# Fitting a nanobody to a NUDIX hydrolase

The site on this Planctomycetota NUDIX hydrolase mixes greasy side chains with charged ones and exposed backbone. A binder must cover the nonpolar patches while compensating the polar groups it cuts off from water.

Target: MPDLWANTRVIGLIQRFDNAYLVCRAAGDPTVPWTFPTGETAPGESCEAAMRRCGESLLGMRLEIDVGQPPIAAVLEGRPMTLRYFFCGVLGERPPQPPRVEHRWVRKDELLTLPVDPLHADVIRWLAQQPL

Starting nanobody: EVQLQESGGGLVQAGGSLRLSCAASGRTSSIFREGWFRQAPGKEREFVAEISVRDGSAYYADSVKGRFTISRDNAKNTVYLQMNSLKPEDTAVYYCAARLRGQGFRRYWGQGTQVTVSS

Backbone model:
């Protein structure tokens, strides 16, 4: 039995100064809930590198990682995983590549009423409780 | 903690220009991002522009894009807002804001400087 599971799902809390957060979903299906930008670490890849790669590949955005949150144990689709949320800002206005997902900026109070992936319910409640 | 002091506000005729400055003091080496907001009477405070301290990447509200430029002098810990082609609707109190690395959502605000654009 393997005694180590190294895969980490990194999740971007990408913020603007006006307290908006970037949410995304697969283009062309309005029934899909919104989610935060996310990806999995590759073997030997740090979480910060995975988060930057995720921003570039999904959104066409270069991300500046501010701070990573403590890891959270989870089970996704029957697989044990580690989740890590990162507060991020955007570097550069727009990269030359188009985004691969639909995205929008939503204010943190709207996050409570938007249909968002239930995985993020706790973090959304926590964001709504923070000042400003 | 960091303290922010705006300057450069005033009265200007439509079509004119102003340059706002925001000098930072205190824990300035921790500054991660800086920006400008404005608030007109009876309106909510709105985002104007922000800049990354690391590489100078800048973002603008659509209403000011092409007319306003944010820049930063890292040696002086000072951020600027060059405002060209000013319109009466640019009339507002302009606030400087900063975020420090590792402090998440906390923003430090200046006290504001009045900009009035007469027609």
């Amino acid at each position: 039995m393997p005694d180590l599971w190294a895969n980490t799902r990194v999740i971007g809390l990408i913020q603007r100064f006006d307290n908006a957060y970037l949410v995304c979903r697969a283009a062309g299906d309005p029934t899909v809930p919104w989610t935060f930008p996310t990806g999995e670490t590759a073997p030997g890849e740090s979480c910060e590198a995975a988060m930057r790669r995720c921003g570039e590949s999904l959104l066409g955005m270069r991300l500046e990682i501010d701070v990573g949150q403590p890891p959270i144990a989870a089970v996704l689709e029957g697989r044990p995983m580690t989740l890590r949320y990162f507060f991020c800002g955007v570097l550069g206005e727009r990269p030359p590549q188009p985004p691969r997902v639909e995205h929008r900026w939503v204010r943190k109070d709207e996050l409570l009423t938007l249909p968002v992936d239930p995985l993020h319910a706790d973090v959304i409640r926590w964001l709504a409780q923070q000042p400003l | 903690e960091v303290q922010l002091q705006e300057s450069g506000g005033g009265l200007v005729q439509a079509g004119g220009s102003l340059r706002l400055s925001c000098a930072a003091s205190g824990r300035t080496s921790s500054i991660f991002r800086e920006g400008w907001f404005r608030q007109a009477p009876g309106k909510e405070r709105e985002f104007v522009a922000e800049i990354s301290v690391r590489d100078g990447s800048a973002y603008y509200a659509d209403s000011v894009k092409g007319r306003f430029t944010i820049s930063r002098d890292n040696a002086k810990n000072t951020v600027y807002l060059q405002m060209n082609s000013l319109k009466p609707e640019d009339t507002a109190v302009y606030y400087c804001a900063a975020r420090l690395r590792g402090q998440g959502f906390r923003r430090y605000w200046g006290q504001g400087t009045q900009v009035t654009v007469s027609s």

All structures and binding effects here are computed estimates, not measurements. Numbering runs sequentially along each chain, rather than by an antibody convention. Substitutions are always in the nanobody, and each round is compared with the parent, the best design so far.

## Round 1: R33F and R101K

This variant is predicted to bind more weakly than the parent. In CDR1, R33 lies against the target's F17, forms a salt bridge with E64 and hydrogen-bonds to the V90 backbone, while R101 in CDR3 only grazes the target's D66. The variant finds no reliable placement. Phenylalanine cannot make arginine's polar contacts, a plausible cause, though neither substitution is isolated.

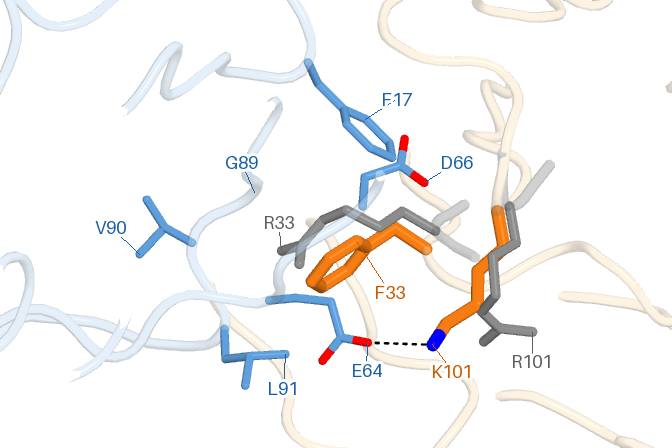
R33F and R101K near the target's F17, E64 and D66, with old side chains gray, new ones orange and target residues blue. The close-ups each come from a single predicted structure, whose polar contacts are dashed; some don't hold up in repeat predictions, and the text doesn't count them.

## Round 2: R33M, G35S and S52I

The triple mutant looks like a step backward in predicted binding. Methionine lacks R33's charge, isoleucine lacks the hydroxyl that links S52 in CDR2 to the target's E64, and serine adds bulk where G35 brushes the target's F17. No dependable complex emerges, perhaps because E64 loses two partners at once.

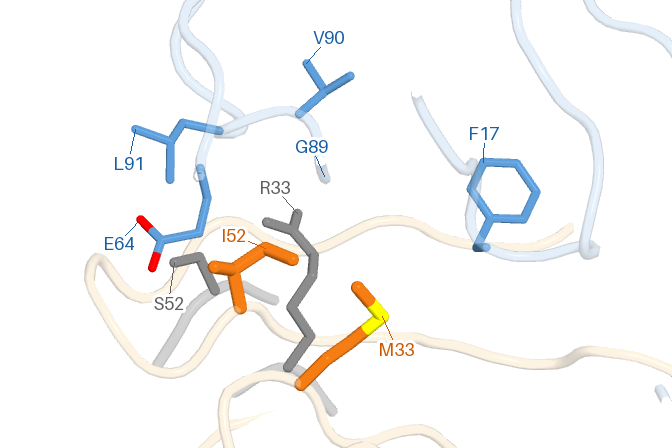
R33M and S52I beside the target's F17, E64 and V90.

## Round 3: R54S

The computed verdict on R54S is neutral. Serine removes a positive charge in CDR2 near the target's R52 and adds a hydrogen bond to its E64, while the nanobody's R107 gains contact with the target's D18. These seemingly helpful changes bring no clear benefit, and the parent stays.

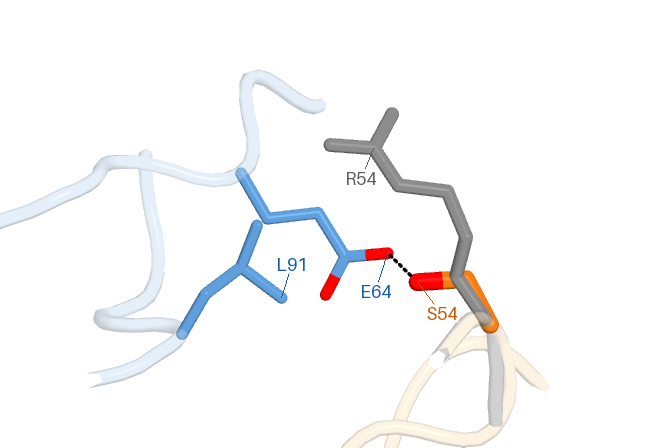
R54S with the target's E64 and L91.

## Round 4: R33N and A58L

Predicted binding falls below the parent's. Asparagine is polar, but neutral and probably too short to span the target's E64 and V90 as R33 does. Leucine enlarges A58, a CDR2 residue just touching the target's E93. The binding arrangement becomes uncertain, and either substitution could be responsible.

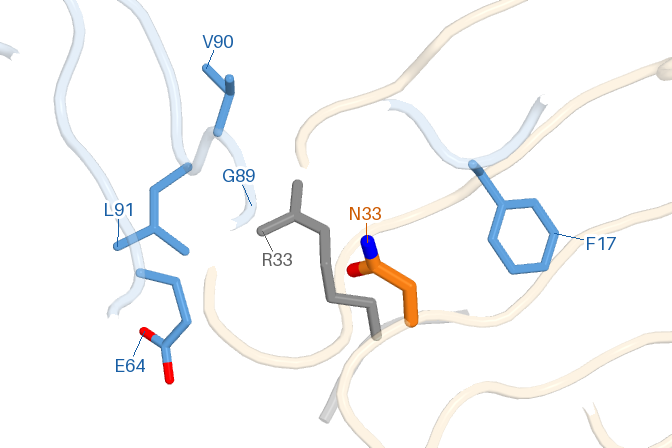
R33N near the target's F17, E64 and V90.

## Round 5: S52E

In the model, S52E is a setback. A small hydrogen-bond donor to the target's E64 becomes a longer acid, and no convincing complex remains. Charge repulsion and crowding are both reasonable explanations.

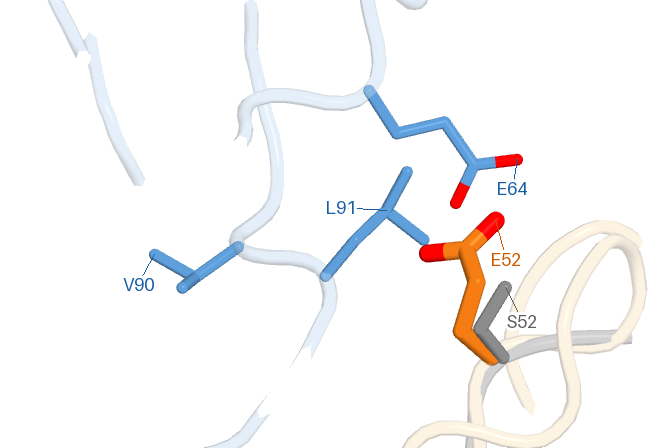
S52E laid onto the earlier design's pose, beside the target's E64, V90 and L91.

## Round 6: A97Y, R99L and R107F

The prediction for this trio is a loss. All three original CDR3 residues lie against the target's F17, and the arginines also hydrogen-bond to its R16 backbone (R99) and its F17 backbone and N19 (R107). The greasier replacements give no trustworthy placement, possibly through lost polar bonds or tyrosine's bulk.

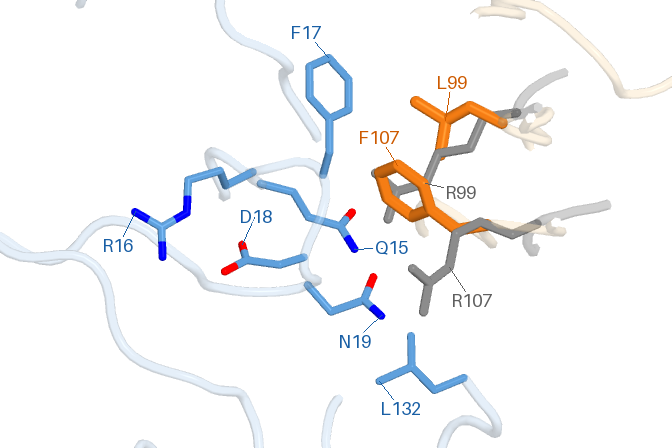
R107F and R99L around the target's R16, F17 and N19.

## Round 7: F32T, G104H and R107M

This variant is expected to bind more strongly and becomes the parent. In CDR3, G104 merely skims the target's Q15 and D66. H104 bonds to Q15 through its backbone, hydrogen-bonds to D66 and rests against D66, V67 and F87. M107 keeps contact with the target's F17 but gives up arginine's hydrogen bonds. In CDR1, T32 hardly reaches the target's E64, whereas F32 covered E64 and D66. Filling the space at 104 may help, but the credit cannot be divided.

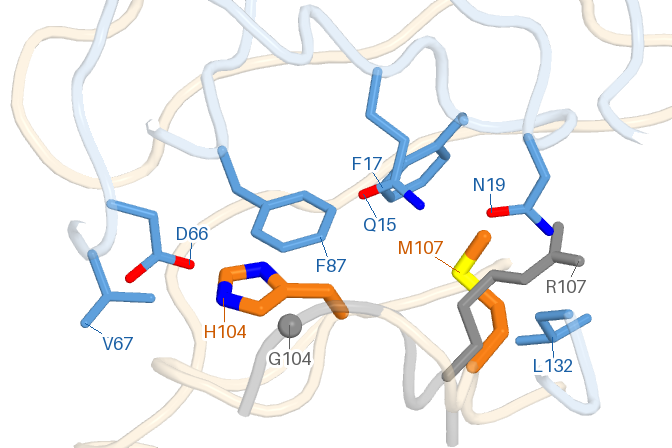
G104H and R107M with the target's Q15, F17, D66 and F87.

## Round 8: T32F

Restoring phenylalanine looks like an improvement in predicted binding, and it is carried forward. The ring spreads over the target's E64, I65 and D66, which probably outweighs H104's lost packing against D66. The previous gain thus seems to have come despite F32T.

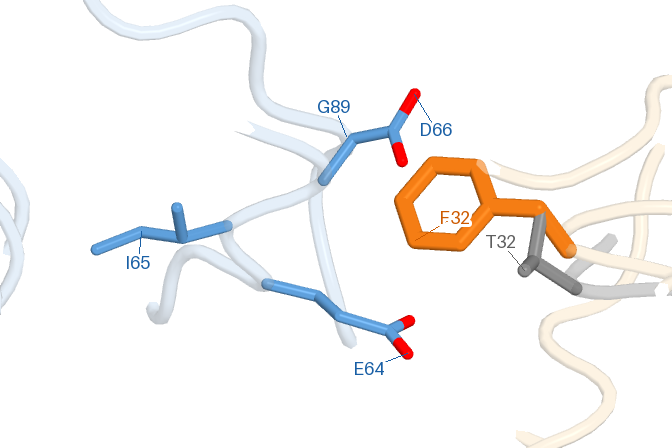
T32F against the target's E64, I65 and D66.

## Round 9: H104T

The computed verdict on H104T is a gain, making it the parent. Threonine keeps histidine's contact with the target's F87 but loses the backbone hydrogen bond to Q15. The contacts do not explain the improvement.

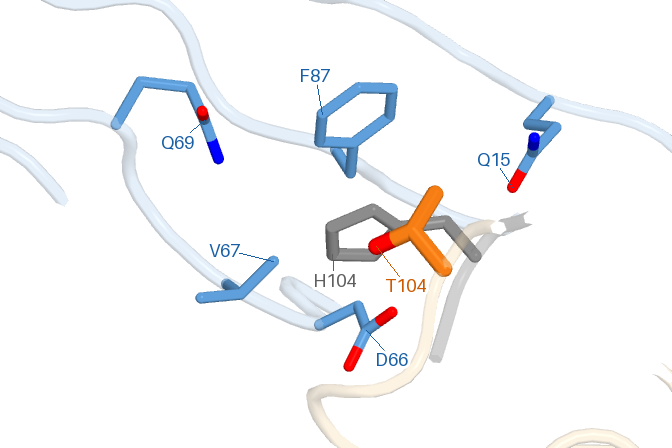
H104T near the target's Q15, D66 and F87.

## Round 10: R99K

Modelled binding is weaker than the parent's. Lysine stays against the target's F17 but trades a hydrogen bond to Q15 for one to N19, and CDR2 loses contacts with the target's L91 and R16. Charge alone seems insufficient, as arginine's flat, multi-donor tip may fit better.

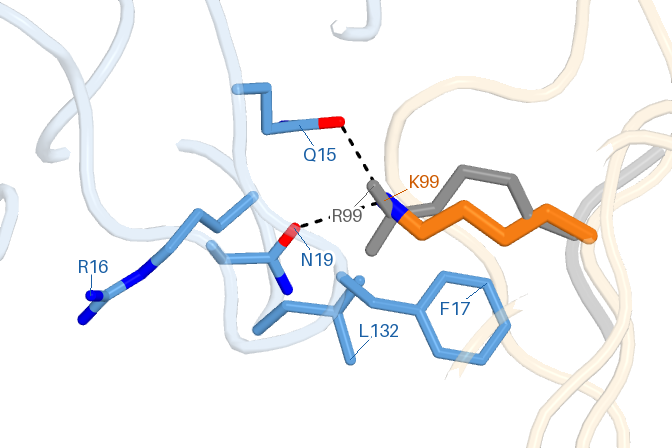
R99K among the target's Q15, F17 and N19.

## Round 11: R33K, S52D and R101K

This mutant looks like a large step backward in the prediction. In the current parent, R33 and R101 both form salt bridges with the target's E64, with S52 close by. Lysines keep the charge but offer fewer hydrogen bonds, and aspartate brings another acid toward E64. The model cannot settle on a complex, and the causes remain entangled.

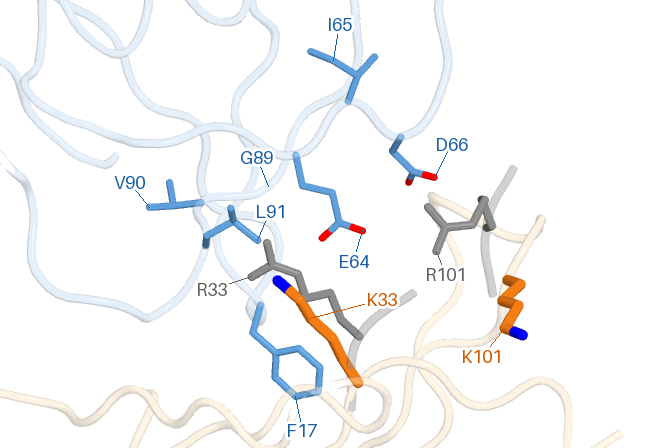
R33K and R101K around the target's E64, D66 and V90.

## Round 12: E50V

The predicted result for E50V is a heavy loss. In CDR2, E50 both touches the target's F17 and hydrogen-bonds to its backbone, whereas valine keeps only the touch. Neighbouring contacts shift, with S57 and A58 gaining hydrogen bonds while R54 and D55 leave the target's L91. The glutamate's bond probably helps position the nanobody.

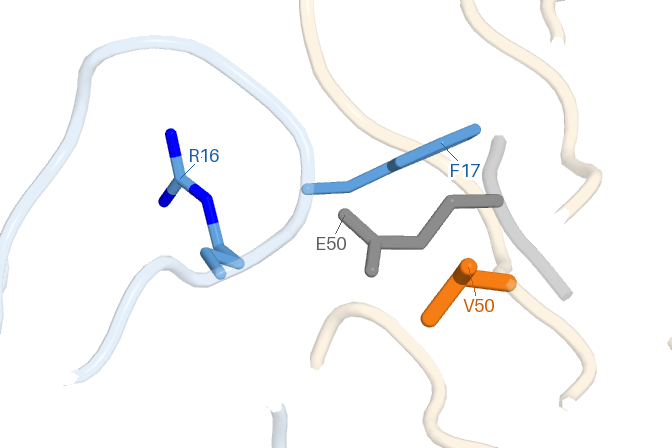
E50V beside the target's R16 and F17.

## Round 13: A97Q

Computed binding is far weaker than the parent's. A97 sits at the edge of the target's F17, and glutamine leaves no credible placement. Together with the earlier variant containing A97Y, this suggests little room for a larger side chain.

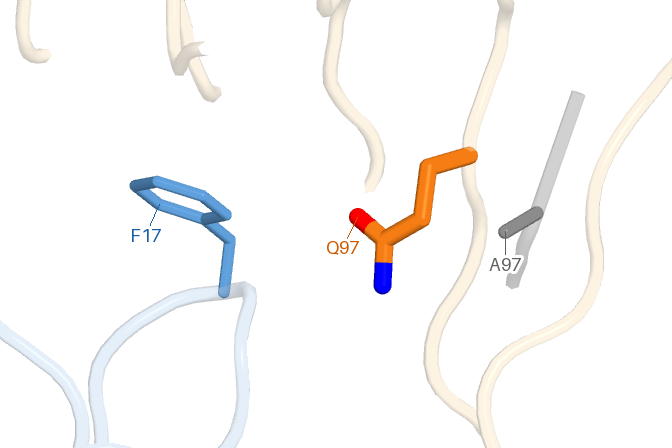
A97Q next to the target's F17.

## Round 14: E50S and Y59S

The double mutant looks like a major setback in predicted binding. S50 still touches the target's F17 but makes no bond to its backbone. In CDR2, Y59 lies against the target's R16 and hydrogen-bonds to it, whereas S59 holds no lasting contact. The result echoes E50V, though Y59S may contribute.

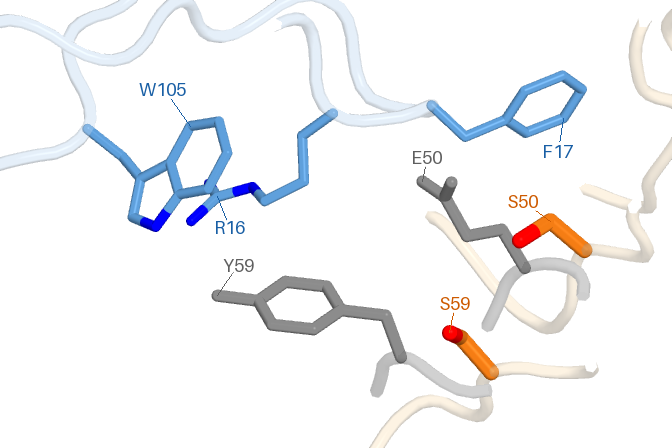
E50S and Y59S near the target's R16 and F17.

## Round 15: T104L and F105Y

The computed verdict is a gain, and both substitutions are kept. L104 retains threonine's contact with the target's F87, reaches D66 and restores the backbone bond to Q15. Next to it, Y105 keeps phenylalanine's contacts with the target's F87, W126 and Q130 but drops L127 and P131. The nanobody's R99 gains a bond to the F17 backbone, while Y59 leaves the target's R16. Leucine's wider coverage may help, but neither substitution is tested alone.

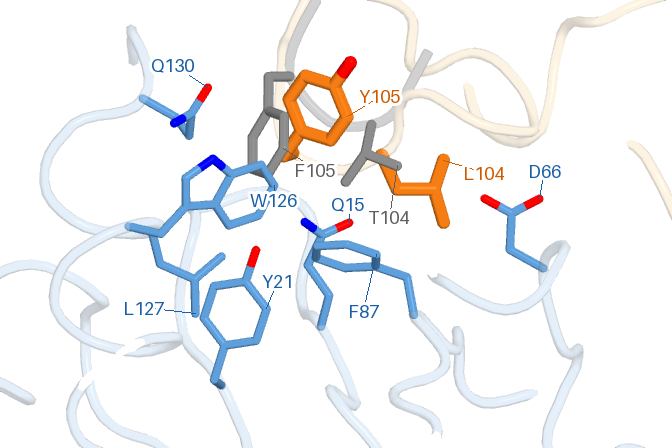
F105Y and T104L with the target's Q15, D66, F87 and W126.

## What this target wants

The best design overall carries G104L, F105Y and R107M. It is predicted to bind far better than the start, with a confidently modelled interface.

Final nanobody: EVQLQESGGGLVQAGGSLRLSCAASGRTSSIFREGWFRQAPGKEREFVAEISVRDGSAYYADSVKGRFTISRDNAKNTVYLQMNSLKPEDTAVYYCAARLRGQLYRMYWGQGTQVTVSS

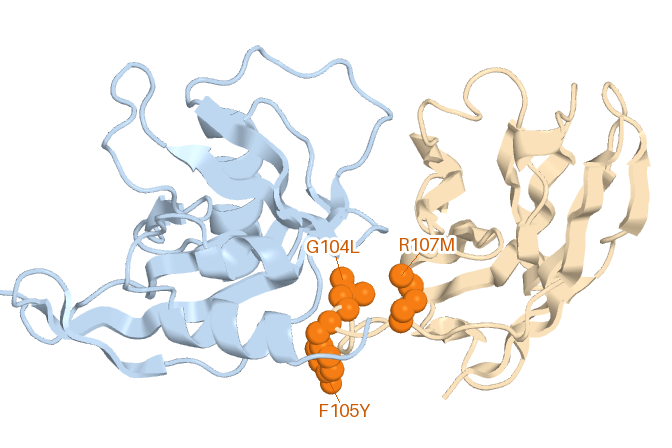
The final complex, with the target pale blue, the nanobody pale orange and side chains that differ from the start as orange spheres.

The predictions favor enclosing the target's F17 with the nanobody's framework F37 and F47, a small A97 and M107, while E50 and R99 hydrogen-bond to its backbone. At the target's E64, they favor an aromatic F32, a small hydroxyl at 52 and arginine at 33, although R33 is only ever changed alongside other residues. Over the target's F87, they favor a side chain such as leucine at 104 and an aromatic ring at 105 that also reaches W126.

They disfavor an acid at 52, bulk at 97, lysine at 99 and removing the glutamate at 50. Added nonpolar contact seems most useful where it leaves these polar anchors intact.